The binder covers a surface of bacterial glutaredoxin made up of several helices and their neighbouring loops, where exposed hydrophobic side chains lie among polar and charged ones. All structures and binding effects described here are computed predictions, and none has been measured.

The target sequence is: MSGITIYTKKHCSYCVQAKVLLQSKEYLFHEISLEAHPELLLEVMERSGQRTVPQIFVGNQSVGGFTELFQKISNGEFDALIQPST

The starting binder is an antibody Fv: VH: QVQLVESGGGVVRPGRSLRLSCAASGFTLSDFDMNWVRQAPGKGLEWVAYIFYDGGNKYYRDSVKGRFTISRDDSKNTLYLQMNSLRTEDTAVYYCARYDGDAPDSEEDDDDSTVWGLGTTVTVSS VL: DIVMTQSPLSLSVTPGEPASISCRSSQSELKIIPYILIDWYLQKPGHSPQLLIYLADVRASGVPDRFSGSGSGTEYTLKISRVEAEDVGVYYCMQKLFFIYTFGQGTKLEIK

Numbering is sequential along each chain. Binder residues are marked heavy or light, and unmarked residues belong to the target. Initially, light Phe98 lies against Val20, Leu21, Phe66 and Phe70, while light Leu55 covers His11, Ser13 and Val16. Heavy Asp33 and heavy Tyr50 hydrogen-bond to Tyr14, and the CDR-H3 loop reaches Lys9 and Arg51. Each variant is made from, and compared with, the working design, meaning the best so far.

Light L55Y + light F98Y is predicted to be a large loss for binding. The variant cannot be placed reliably on the target, so its contacts are unknown. Both mutations add bulk and a hydroxyl at closely fitted positions, which may be hard to accommodate. The starting design stays.

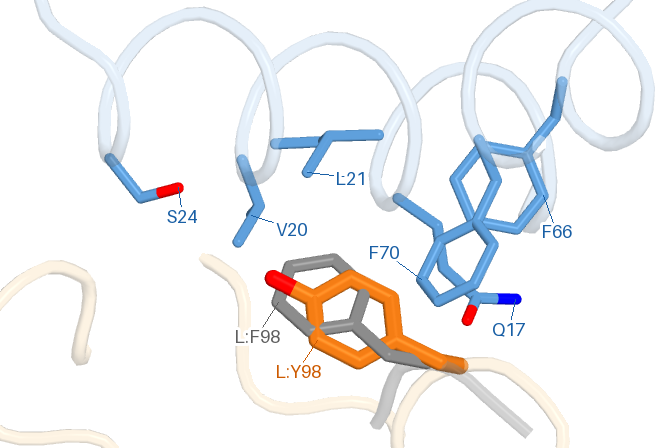
Light F98Y is shown near Val20, Leu21, Phe66 and Phe70, with the old side chain gray, the new one orange and target residues blue. Dashes in these pictures mark polar contacts in a single prediction; the text follows the consensus of the predictions, so the two can differ.

When heavy D33W + heavy S106I + light V58L enters the binder, predicted affinity falls. Heavy Ile106 finds Leu34, Leu41 and Met45, and light Leu58 keeps the contact with His11. However, the pose shifts, heavy Trp33 lacks the aspartate's hydrogen bond to Thr67, and heavy Tyr50 releases Tyr14. These losses may outweigh the new hydrophobic contact.

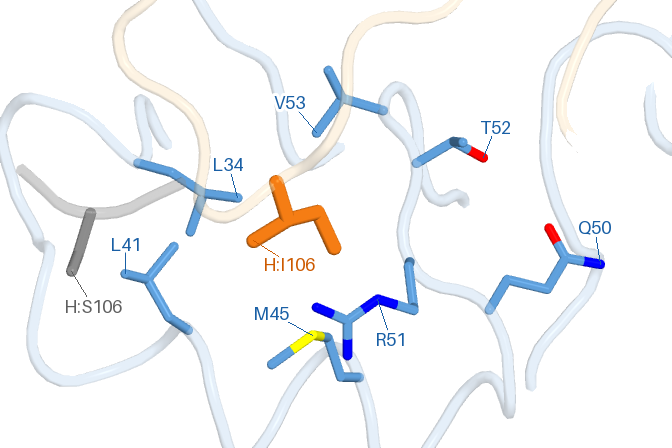
Heavy S106I is shown near Leu34, Leu41 and Met45, with the old binder laid onto the new pose.

In the presence of heavy Y53K + heavy D54G + heavy P104D, modelled binding appears essentially unaffected. Heavy Asp104 trades the proline's packing for a salt bridge to Arg51 and a backbone hydrogen bond with Lys9. Heavy Lys53 only grazes Thr67 and Glu68, which the tyrosine engaged, and heavy Gly54 makes no lasting contact. Gains and losses may cancel, and the variant is not kept.

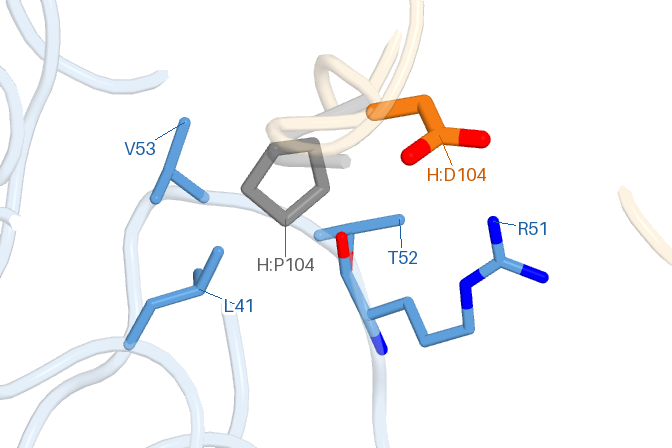
Heavy P104D is shown with Leu41, Arg51, Thr52 and Val53.

For heavy Y53L + heavy S106T + light Y54H, the prediction is worse binding. Heavy Thr106 gains hydrogen bonds to the Arg51 backbone, but heavy Leu53 leaves Thr67 and Glu68, and light His54 scarcely reaches His11. Losing the contacts of both tyrosines plausibly costs more than the threonine returns.

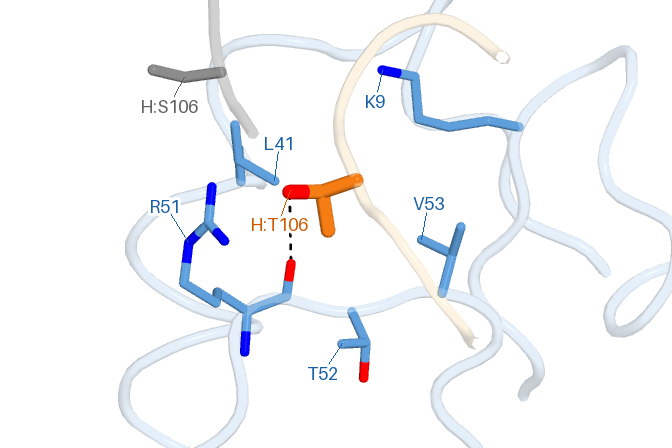
Heavy S106T is shown near Leu41 and Arg51, with the old binder superposed on the new pose.

The heavy D100E + light Y35H + light F99Y variant, modelled on the target, is seemingly a weaker binder. Heavy Glu100 bonds to Ser13 and light His35 to Gln17, but the pose shifts. Light Tyr99 leaves Phe66 and Phe70 for Tyr14, which loses its bonds to heavy Asp33 and heavy Tyr50. The new polar contacts seem a poor exchange.

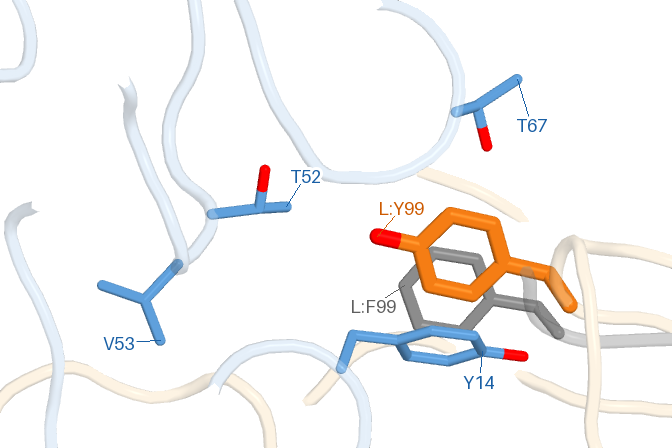
Light F99Y is shown near Tyr14 and Thr67, with the old binder laid onto the new pose.

Heavy S106E + light K31S + light K96N is a predicted gain for binding and becomes the working design. Heavy Glu106 rests against Leu41, where serine had no stable partner. Light Asn96 gives up the lysine's bond to Ser13, and light position 31 stays off the target. Elsewhere, heavy Asn57 bonds to Gln71 and heavy Asp102 meets Tyr14 and Thr52, while heavy Pro104 loosens. Added negative charge may suit Lys9 and Arg51, but no mutation can be credited alone.

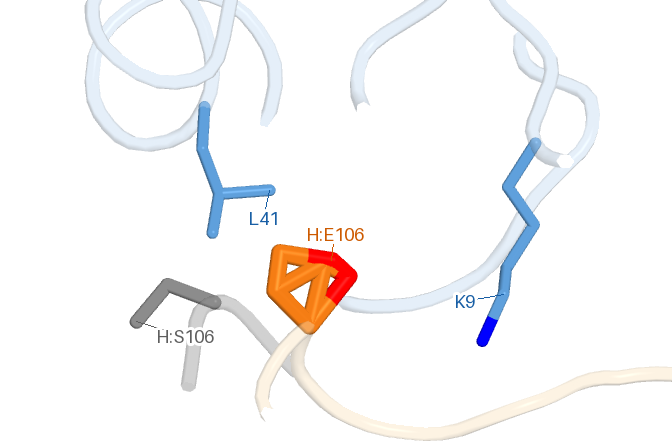
Heavy S106E is shown with Lys9 and Leu41.

With heavy A103P + light L37V + light L55V introduced, computed affinity falls. Heavy position 103 remains marginal, and light Val37 still touches Val16 and Gln17. Light Val55 keeps Ser13 but loses His11 and Val16, suggesting that leucine's extra length is needed to span this patch.

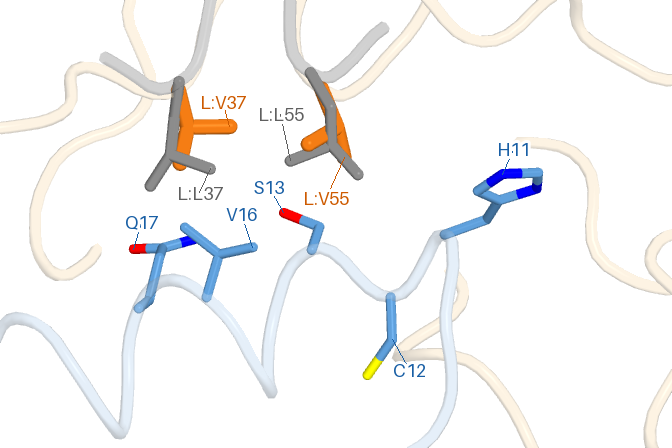
Light L55V + light L37V is shown with His11, Ser13, Val16 and Gln17.

With heavy D33R + heavy Y99H, predicted binding appears diminished. Heavy Arg33 lies against Tyr14 without the aspartate's hydrogen bond, while heavy His99 and heavy Asp102 both lose contact with that ring. A looser hold on Tyr14 is a likely cause.

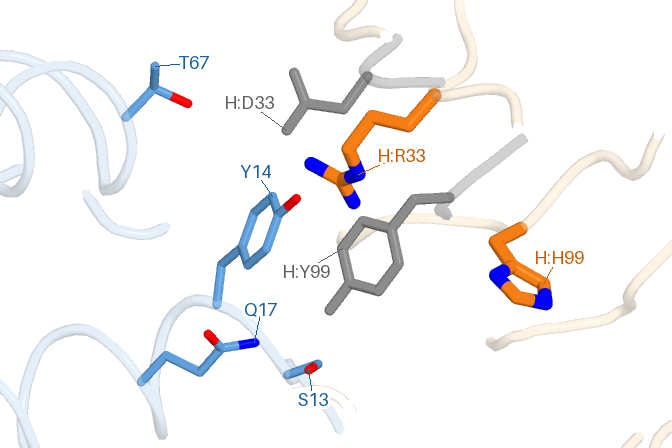
Heavy D33R + heavy Y99H is shown with Ser13, Tyr14 and Thr67.

The prediction for heavy Y50I + heavy Y53K + light F98V is much worse binding, and no dependable pose emerges. The mutations remove the tyrosines that bonded to Tyr14 and Glu68, along with the ring that covered Val20, Leu21, Phe66 and Phe70. Any of these losses could contribute.

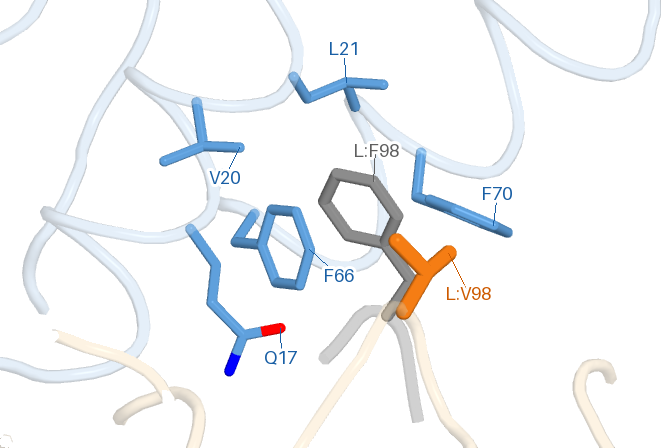
Light F98V is shown near Val20, Leu21, Phe66 and Phe70, with the variant laid onto the earlier design's pose.

Modelled with the target, heavy F52N + heavy D102M + light L37H seems a far weaker binder. The original residues met Thr67 and Gln71, Tyr14 and Thr52, and Val16 and Gln17, respectively. Replacing phenylalanine and leucine with polar groups may spoil their packing, but the complex is too uncertain to show this.

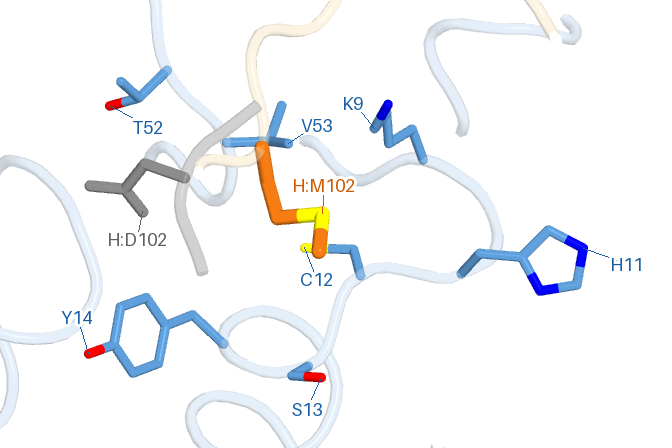
Heavy D102M is shown with Lys9, Tyr14 and Thr52.

Heavy D105Y + heavy E108W is predicted to be roughly binding-neutral and is set aside. Where aspartate touched only Arg51, heavy Tyr105 also reaches Leu34, Leu41, Met45 and Val53 and pairs with the Arg51 backbone. Heavy position 108 stays peripheral. The contacts do not explain why this wider footprint brings no benefit.

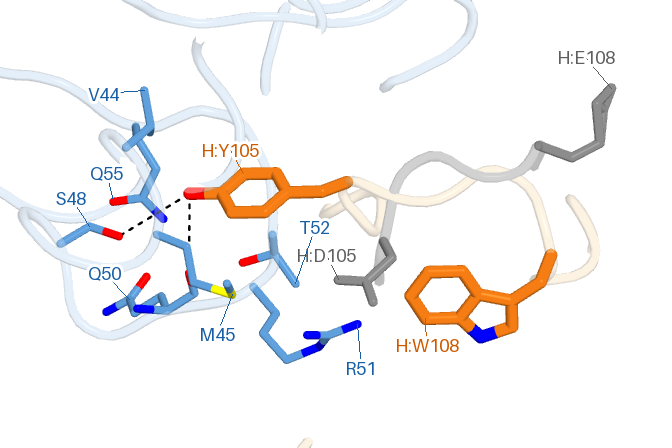
Heavy D105Y + heavy E108W is shown with Met45, Gln50 and Arg51.

When heavy P104D + heavy D105I is introduced, predicted affinity rises, and both mutations are carried forward. Heavy Asp104 forms a salt bridge with Arg51, which the proline only brushed. Heavy Ile105 settles among Leu34, Leu41, Val44, Met45 and Val53 and pairs with the Arg51 backbone, and both new residues make backbone hydrogen bonds with Lys9. Moving the acid back one position seemingly serves the arginine while freeing the next position for a hydrophobic side chain.

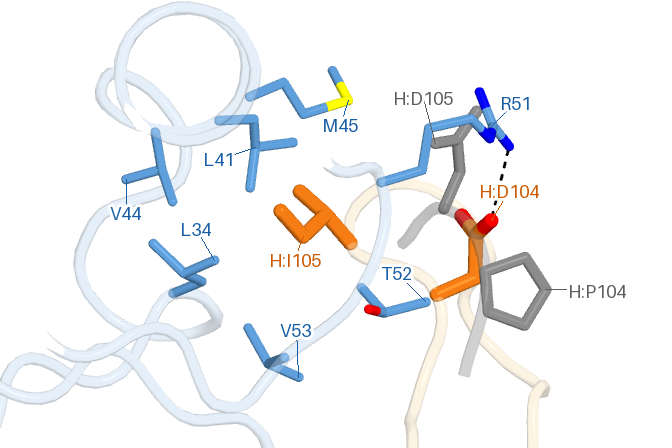
Heavy P104D + heavy D105I is shown with Leu34, Leu41, Met45 and Arg51.

In the presence of light I32D + light I33Y, computed binding appears about the same, and the working design stands. Light Tyr33 makes fuller contact with Val20 than isoleucine did, apparently to little effect. Light position 32 remains clear of the target.

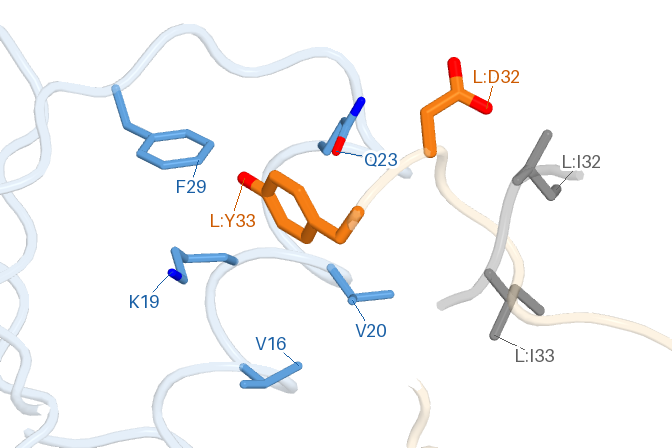
Light I32D + light I33Y is shown near Lys19, Val20 and Gln23, with the old binder superposed on the new pose.

For light E29R + light V58N, worse binding is expected. Light Arg29 stays off the target, and light Asn58 adds a hydrogen bond to the existing His11 contact. Although light Tyr35 also gains contacts, heavy Asp104 loses its salt bridge to Arg51 and heavy Asp33 its bond to Thr67. The cost may therefore arise away from the mutated sites.

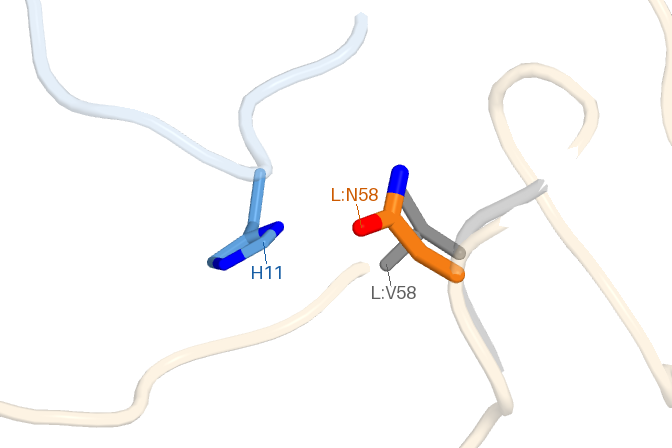
Light V58N is shown beside His11.

The heavy Y59V + heavy D112H + light I32D variant is modelled as a stronger binder and becomes the working design. Heavy His112 still touches and hydrogen-bonds to Ser13, though without the aspartate's bond to its backbone. Neither heavy Val59 nor light Asp32 engages the target steadily. Heavy Phe52 now reaches Phe70, perhaps using room left by heavy Tyr59, and light Asn96 gains a backbone hydrogen bond with Gln17, so the benefit may be indirect.

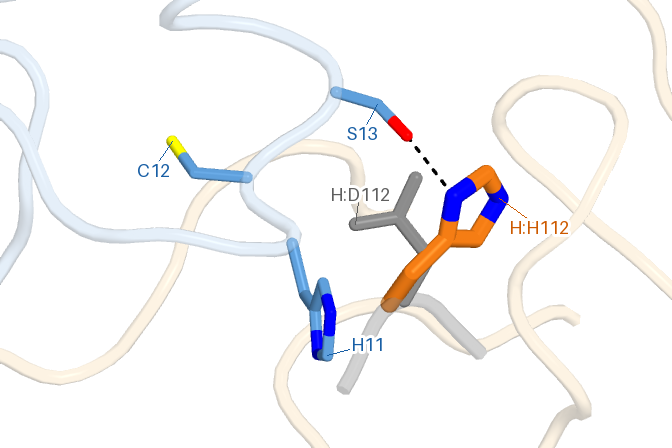
Heavy D112H is shown with His11, Cys12 and Ser13.

Heavy A103W + heavy D104Y + light F98T is a large predicted loss, leaving no trustworthy pose. Tryptophan may crowd the site where alanine lay against Cys12 and paired with the Val53 backbone. The variant also removes the charge facing Arg51 and the ring covering Phe66 and Phe70, so the cause cannot be isolated.

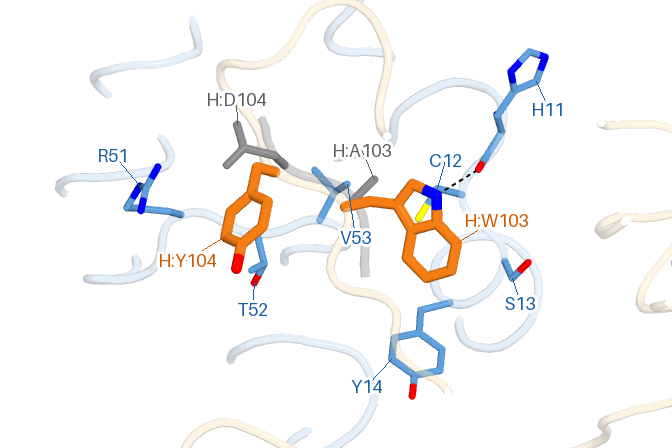
Heavy A103W + heavy D104Y is shown with Cys12, Arg51 and Val53.

When heavy G101V + heavy D102L + light L37P enters the binder, predicted affinity falls. Heavy Val101 touches Ser13 and Tyr14 but lacks glycine's backbone hydrogen bonds to them, perhaps because its side chain prevents close approach. Heavy Leu102 meets Tyr14 in place of Thr52, while light Pro37 retains Val16 and Gln17.

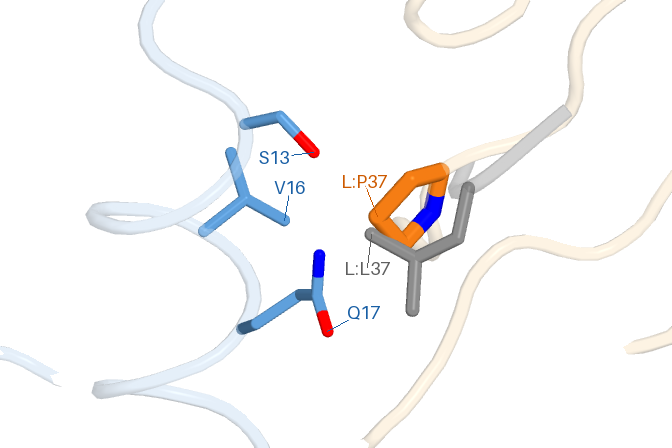
Light L37P is shown with Ser13, Val16 and Gln17.

The best design overall carries heavy Y59V + P104D + D105I + S106E + D112H and light K31S + I32D + K96N, and is predicted to bind far better than the start. Its sequence is: VH: QVQLVESGGGVVRPGRSLRLSCAASGFTLSDFDMNWVRQAPGKGLEWVAYIFYDGGNKVYRDSVKGRFTISRDDSKNTLYLQMNSLRTEDTAVYYCARYDGDADIEEEDDDHSTVWGLGTTVTVSS VL: DIVMTQSPLSLSVTPGEPASISCRSSQSELSDIPYILIDWYLQKPGHSPQLLIYLADVRASGVPDRFSGSGSGTEYTLKISRVEAEDVGVYYCMQNLFFIYTFGQGTKLEIK

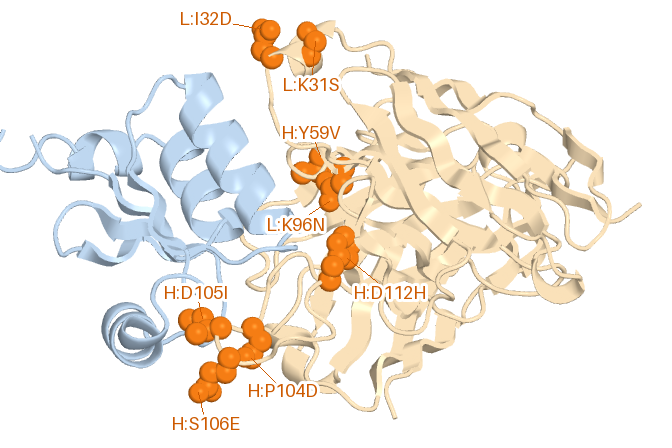
The final complex is shown with the target pale blue, the binder pale orange and side chains that differ from the start as orange spheres.

Because the mutations come in groups, preferences at single positions remain inferences. The predictions favor a CDR-H3 that lies close to the target backbone, with small residues at heavy 101 and heavy 103. They favor acids at heavy 104 and heavy 106 facing Arg51, flanking an isoleucine at heavy 105 against Leu34, Leu41, Met45 and Val53. Around Tyr14, Thr67 and Phe70, they favor heavy Asp33 as a hydrogen-bond partner and aromatic rings at heavy 52 and heavy 99, while heavy Tyr53 seems more negotiable. On the light chain, they favor phenylalanines at 98 and 99 over Phe66 and Phe70, leucines at 37 and 55 beside Val16, and light Tyr54 and light Val58 at His11. They argue against replacing light Phe98, enlarging heavy 33, 101 or 103, and adding contacts at the expense of those already holding the pose.